Designing a minibinder against an Actinomadura anti-sigma factor

This site poses a problem of mixed chemistry: a binder must cover a strip of leucines and valines while accommodating the charged side chains and exposed backbone beside it. The target is an anti-sigma factor family protein from Actinomadura, possibly a single domain of it, and the binder is a helical protein of 93 residues. All structures and outcomes here come from computing and comparing predicted interfaces, and none is measured.

Target sequence: MRCPHRIDVGAYALGVLAPADQTRTRIHLEGCPSCRAELADLAAVLAFLHRAAPCGCRPPDLRPRRDR

Starting binder: SSAKRELKEYLAKVIKEEDKEWSEDDFEEILEKIPELLEELANNVSPDKAEIIKKIIRLFDYLEEAFNKKKNKKAVINKAFQLMRDILPWLEQ

Folding the sequences together gives this model.
Amino acid sequence: MRCPHRIDVGAYALGVLAPADQTRTRIHLEGCPSCRAELADLAAVLAFLHRAAPCGCRPPDLRPRRDR
Amino acid sequence: SSAKRELKEYLAKVIKEEDKEWSEDDFEEILEKIPELLEELANNVSPDKAEIIKKIIRLFDYLEEAFNKKKNKKAVINKAFQLMRDILPWLEQ
């Protein structure tokens, strides 16, 4: 069963939410393990693609670590 | 493969036009076309690459949904072009 906040979690990961929606989604993430897993998965894909980009700009590596 | 070439050519064409004023209808067409090309590519690559491609498709599906809700459309457009610029070099590998 999908979490009803799935769409906002994706937009949060992509950084395209307005501030009010961003805050609401952040609060939801605190209480929803499946949404946190989705966010982590999307963030990993975004970071993977960013490292392949010719820009070479410093990625937003604002930890936490991926394990432990 | 022809699926990979088609996606690369589409991305290069659209990225070249990034600075133009995109209508909502024209931009939404891009958000629909890219997942179609990615799905075709996913059917023609190794399972490891297909898994990555499916996750990229999810990113564009989320962008399309955000765009359709009329939330922060400029940010959605900017992010979509950033993703396209990131994907193209990955396809060159």
């Amino acid at each position: 069963m999908r979490c009803p906040h799935r769409i906002d979690v994706g937009a949060y990961a992509l950084g395209v939410l307005a501030p009010a929606d961003q805050t609401r989604t952040r609060i939801h993430l605190e209480g929803c393990p499946s949404c946190r897993a989705e966010l982590a998965d999307l963030a990993a894909v975004l970071a993977f693609l960013h490292r392949a980009a010719p820009c070479g700009c410093r990625p937003p590596d604002l930890r936490p670590r991926r394990d432990r | 493969s022809s699926a990979k070439r088609e996606l690369k050519e589409y991305l290069a064409k659209v990225i070249k036009e990034e600075d133009k004023e995109w209508s909502e209808d024209d931009f939404e067409e891009i958000l629909e076309k890219i997942p179609e090309l990615l799905e075709e590519l996913a059917n023609n690559v190794s399972p490891d690459k297909a898994e990555i491609i499916k996750k990229i498709i999810r990113l564009f599906d989320y962008l399309e949904e955000a765009f359709n809700k009329k939330k922060n459309k400029k940010a959605v457009i900017n992010k979509a072009f950033q993703l396209m610029r990131d994907i193209l070099p990955w396809l060159e590998q």

The starting binder engages through its third and fourth helices. On helix 3, L59 lies against target L14, L42, V45 and L46, Y62 reaches from target I7 to L42, and R58 pairs with target E38 and D41. On helix 4, K79 meets target L14 and V16, while W90 covers target F48 and L49. Mutations always refer to the binder, and each variant is made from and compared with the incumbent, the best design so far.

1. Y62M, A66Y, K79M and D86V together are disfavored by the calculation. Methionine at 62 gives up the tyrosine's hydrogen bond to target E38 and its packing against target R6 and I7. Y66 and V86 make new contacts, and M79 keeps the lysine's partners. The loss at 62 may outweigh those gains, though the mutations cannot be judged separately.

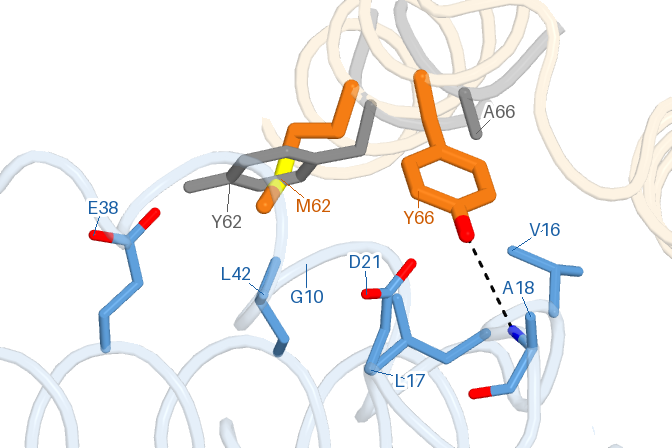
Y62M and A66Y near target G10, V16, A18 and E38, with old side chains gray, new ones orange and target residues blue. In every panel, a dashed line is a polar contact in that particular model; the text follows the consensus of the predictions, so the two can differ.

2. The calculation disfavors L59F with Q82E. Phenylalanine meets the same hydrophobic target residues as leucine, and position 82 stays off the interface. Elsewhere, binder E65 loses its salt bridge to target R6 and binder W90 leaves target L49, suggesting that the larger ring disturbs the surrounding fit.

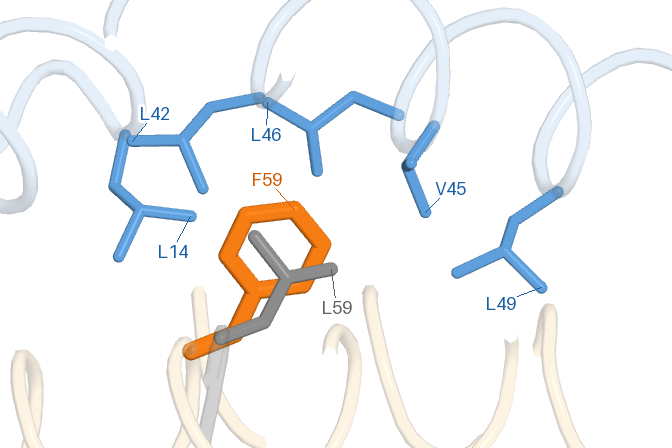
L59F among target L14, L42, V45 and L46.

3. L59I, N72Q, P89W and Q93L come out about level with the incumbent, which stays. W89 spreads over target A52, A53 and nearby prolines, but I59 no longer reaches target L14 or L42, and Q72 trades a backbone hydrogen bond to target V16 for simple packing. Gains and losses may cancel.

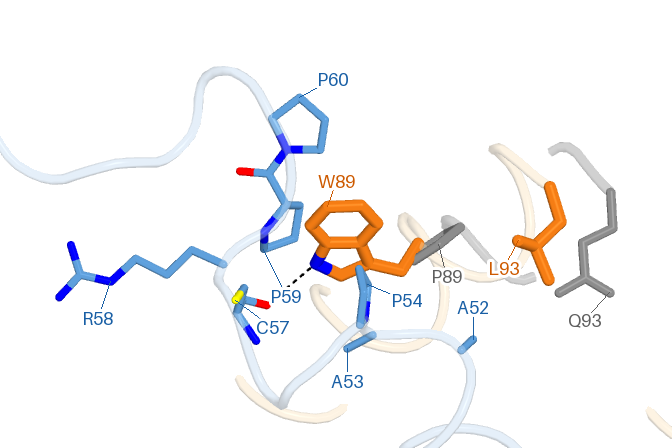
P89W and Q93L beside target A52, A53, P54, P59 and P60.

4. The pair I56R and N72A is disfavored. Arginine still lies against target L49 but brings a charge to a nonpolar surface, while alanine cannot replace the asparagine's hydrogen bond to the backbone of target V16. The binder shifts, and its D86 and I87 lose target L49. Either mutation could be responsible.

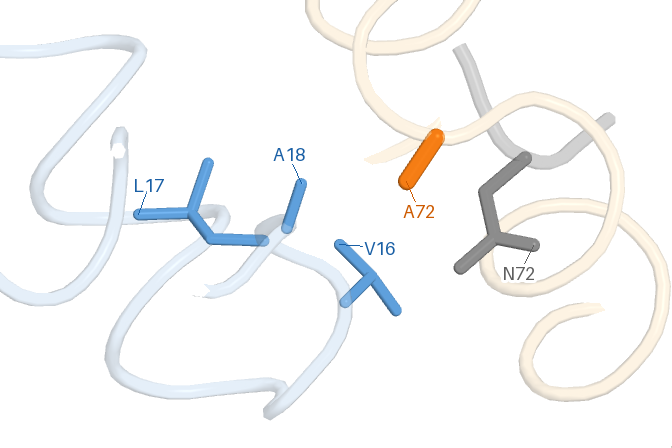
N72A beside target V16, L17 and A18.

5. K79L with Q93L is strongly disfavored, and the binder can no longer be placed reliably. Since Q93L appears in the neutral variant 3, suspicion falls on position 79. Lysine can lay its long carbon chain across target L14 and V16 while keeping its charged tip in water, an arrangement that leucine may be unable to replace.

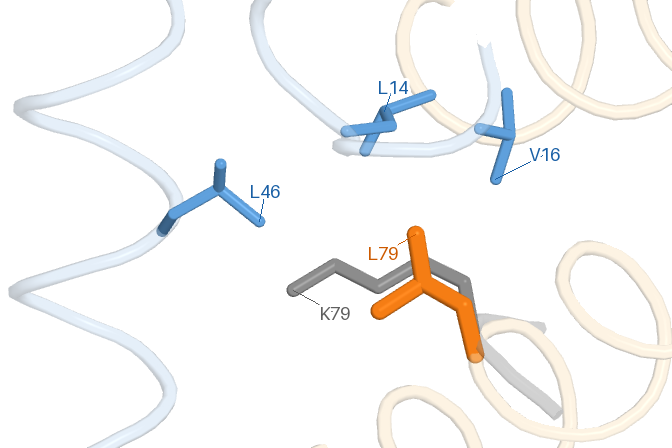
K79L with target L14, V16 and L46.

6. Combining R58N, L63P, E65Y and N72F gives a variant the calculation strongly disfavors. No dependable complex emerges. The mutations remove side chains that bridge to target E38, D41 and R6 and bond to the backbone of target V16. Proline probably also distorts helix 3, so several causes are plausible.

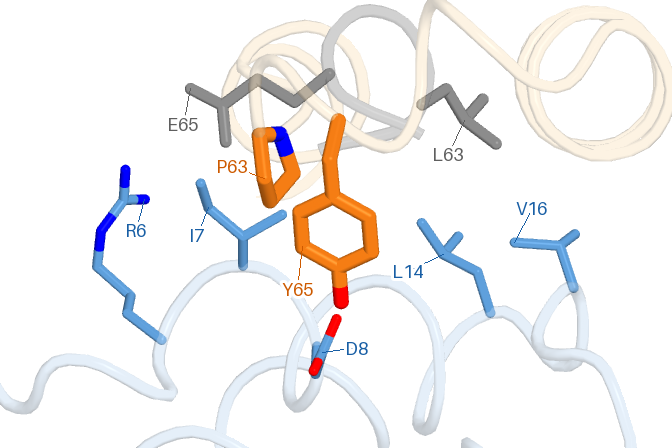
E65Y and L63P, laid onto the earlier design's pose, near target R6, I7 and L14.

7. K55I with I87V is favored and becomes the incumbent. Lysine at 55 contacts only target V45, whereas isoleucine also reaches target D41 and L42. V87 merely grazes target L49, and binder E65 loses its salt bridge to target R6. The likelier source of the gain is thus a compact, branched side chain fitting against the target helix at 55.

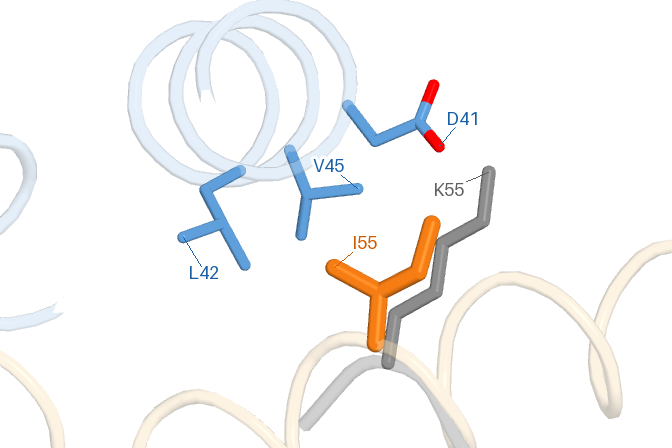
K55I against target D41, L42 and V45.

8. R5N, E9N, L59S and E92W make little difference and are not kept. Only position 59 is at the interface, where serine retains target L14 but loses target L42 and L46. New packing by binder Y62 on target L14 and binder L63 on target V16 may compensate. Despite its central location, position 59 appears to tolerate a smaller residue.

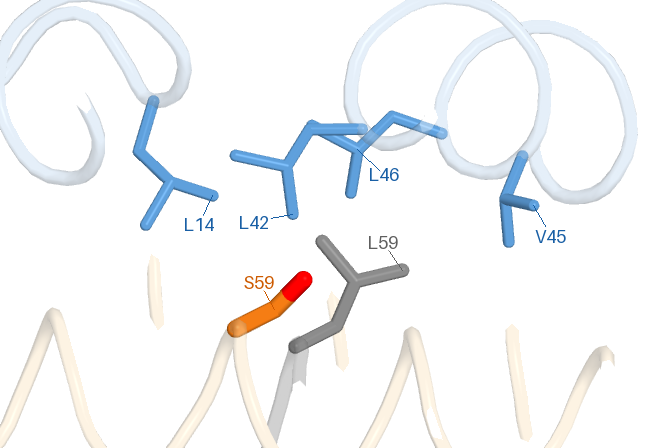
L59S facing target L14, L42, V45 and L46.

9. The calculation strongly disfavors K16D with L83Q. Position 16 has no lasting contact with the target, and position 83 only brushes it before and after, so the contacts do not explain the result. One possibility is that a polar glutamine unsettles the binder's own hydrophobic packing.

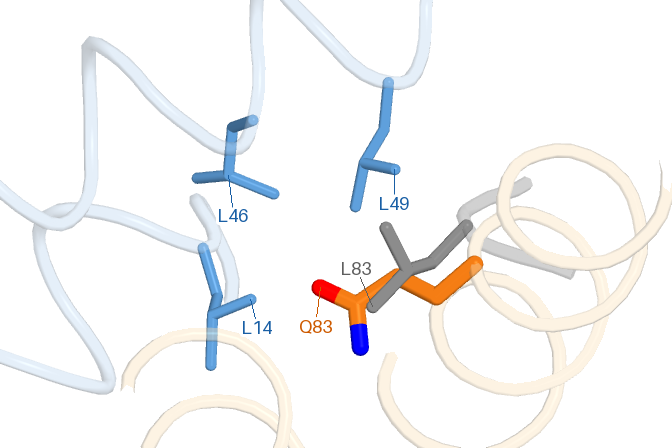
L83Q near target L14, L46 and L49.

10. Y62Q, L63M, K79W and R85G are strongly disfavored as a set. Q62 still hydrogen bonds to target E38 but loses much of the ring's packing, and both M63 and W79 let go of target L14. The binder moves, breaking its loop's links to target D21 and V16. Glycine may also weaken helix 4, leaving no single culprit.

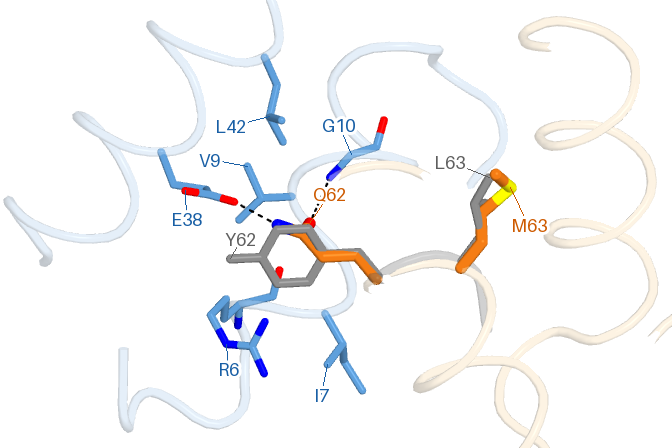
Y62Q and L63M near target I7, G10, E38 and L42, with the old binder laid onto the new pose.

11. I55K with E92N is disfavored. The restored lysine holds target V45 but loses target D41 and L42, while position 92 remains away from the target. Because V87 is retained, this nearly isolates position 55 and supports isoleucine as the useful mutation in variant 7.

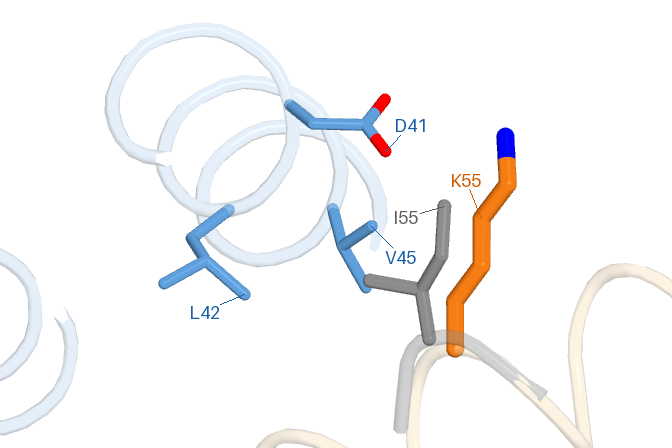
I55K opposite target D41, L42 and V45.

12. With N72L, A75S, K79M and W90M, the variant is strongly disfavored, and its position on the target becomes uncertain. In the incumbent, N72, A75 and K79 gather around target V16, and W90 covers target F48 and L49. Altering both patches at once probably removes too much support.

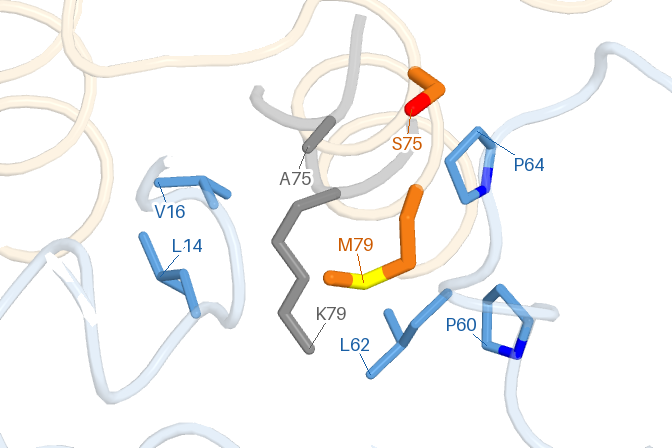
K79M and A75S with target L14 and V16.

13. A12M plus I56F is strongly disfavored by the calculation. Position 12 is outside the interface. F56 still meets target L49, but the binder shifts, pulling its I55 off target D41 and L42 and its L59 off target L42. The ring may be too bulky to let helix 3 sit closely.

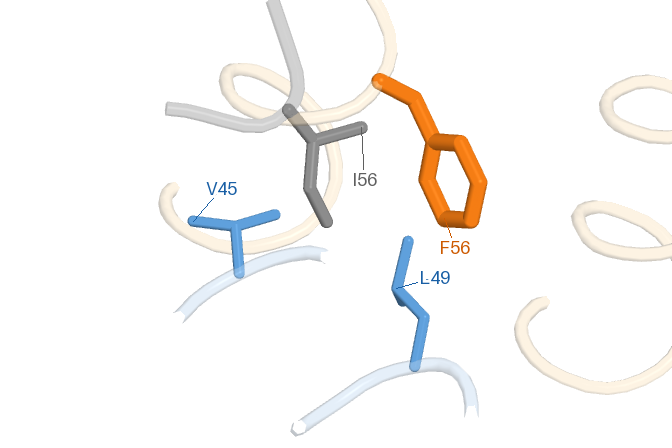
I56F next to target V45 and L49.

14. The calculation strongly disfavors L59Y with A66D and yields no trustworthy binding geometry. Tyrosine would push bulk and a hydroxyl among target L14, L42 and L46, where leucine sits in the incumbent. Aspartate would put a charge where alanine skims target V16. Both are plausible liabilities.

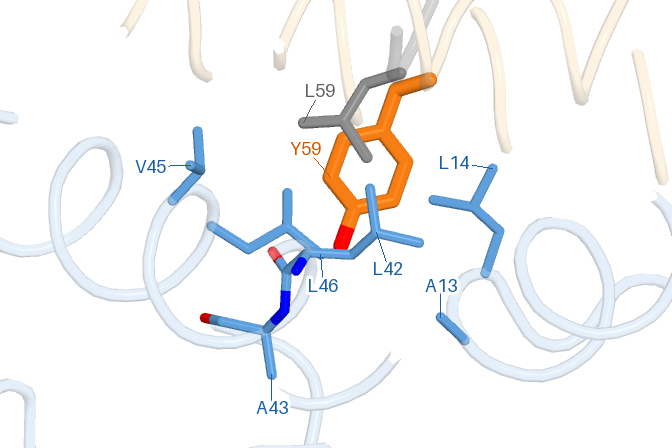
L59Y with target L14, L42, V45 and L46.

15. E9R, N68K, K71R and D86Q are neither favored nor disfavored, so the incumbent stands. R71 does not keep the lysine's salt bridge to target D21, and Q86 holds target L49 but loses target H50. Positions 9 and 68 remain out of contact. Either the losses are cheap, or new packing of binder V87 against target L49 offsets them.

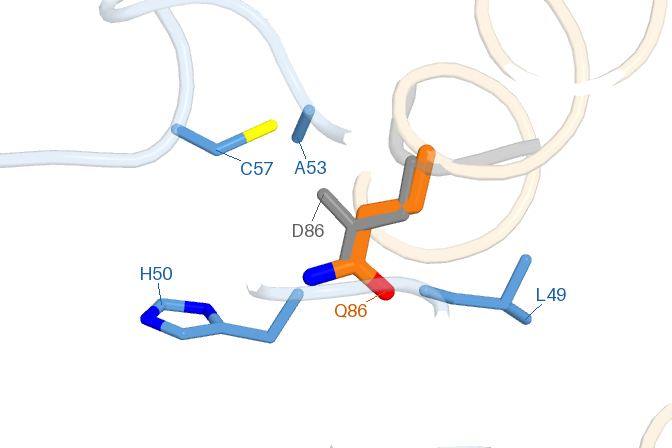
D86Q near target L49, H50 and A53.

16. The set I55Y, K69I, K71T and D86E is disfavored. Tyrosine at 55 misses target L42, T71 loses the salt bridge to target D21, and binder N72 no longer bonds to the backbone of target V16. E86 keeps the aspartate's contacts, so the cost more likely arises in helix 3 or the following loop.

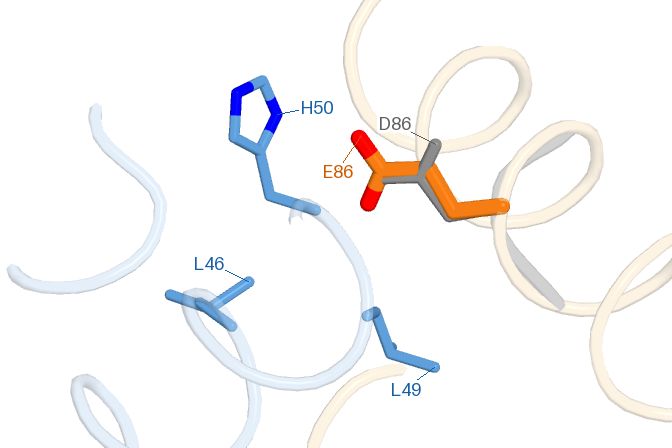
D86E near target L46, L49 and H50, with the old binder laid onto the new pose.

17. The calculation favors A66L with K79R, and both are carried forward. Leucine reaches target I7 and A11, filling space that alanine leaves open. Arginine preserves the packing against target L14 and V16 and adds a hydrogen bond to the backbone of target L14. Binder E65 regains its salt bridge to target R6, although binder K71 and V76 lose target D21 and V16, respectively. Either mutation, or both, may supply the gain.

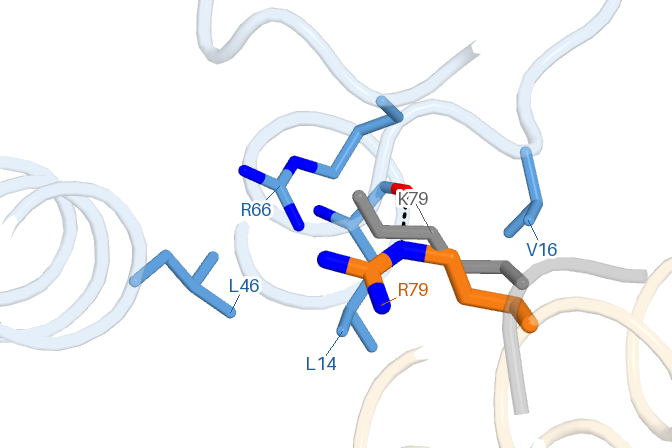
K79R beside target L14, V16 and L46.

18. K71R, Q82E, D86Q and P89A are favored together and join the incumbent. R71 forms salt bridges with target D8 and D21, where the preceding lysine has no stable partner. Q86 and A89 both gain target A53, while E82 stays out of contact. K71R and D86Q also occur in the neutral variant 15 without these new contacts, so their value may depend on neighbors such as binder L66, R79 or A89.

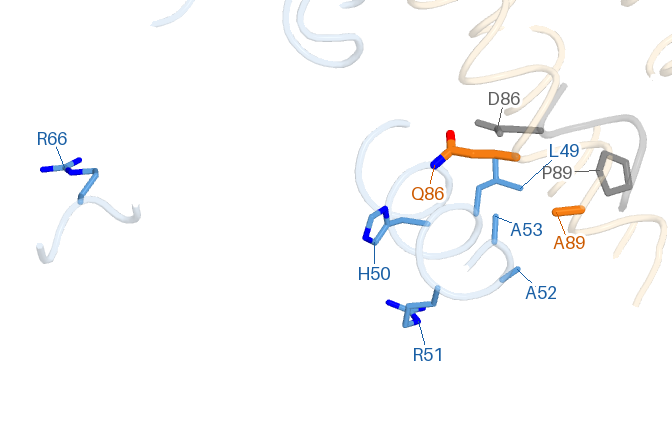
D86Q and P89A near target L49, H50, A52 and A53.

Variant 18 is the best design overall, carrying K55I, A66L, K71R, K79R, Q82E, D86Q, I87V and P89A. The calculation strongly favors it over the starting binder and predicts its interface with confidence.

Final binder: SSAKRELKEYLAKVIKEEDKEWSEDDFEEILEKIPELLEELANNVSPDKAEIIKIIIRLFDYLEELFNKKRNKKAVINRAFELMRQVLAWLEQ

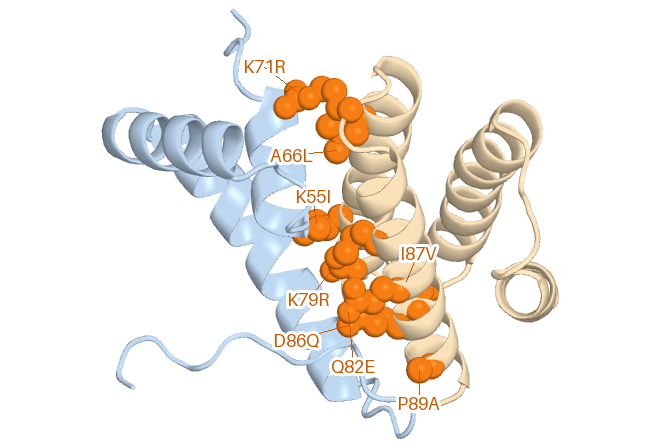
The whole final complex, with the target pale blue, the binder pale orange and side chains that differ from the start as orange spheres.

The predictions favor a binder whose helix 3 lays closely fitted hydrophobic side chains along the target: I55 against target L42 and V45, I56 against target L49, Y62 between target I7 and L42, and L66 against target I7 and A11. Position 59 accepts leucine, isoleucine or even serine in the combinations tried. On helix 4, W90 covers target F48 and L49, with Q86 and A89 extending the contact to target A53.

Around this core, the favored designs match the target's polar groups. Binder R58 pairs with target E38 and D41, R71 reaches target D8 and D21, and N72 hydrogen bonds to the backbone of target V16. Position 79 appears to need a long, positively charged side chain that can also lie across target L14 and V16.

The predictions argue against aromatic rings at binder positions 55, 56 and 59, a charge at 56 or 66, hydrophobic replacements at 79, proline within helix 3, and loss of Y62 or L83. Because every variant combines mutations, each of these preferences is an inference about predicted binding.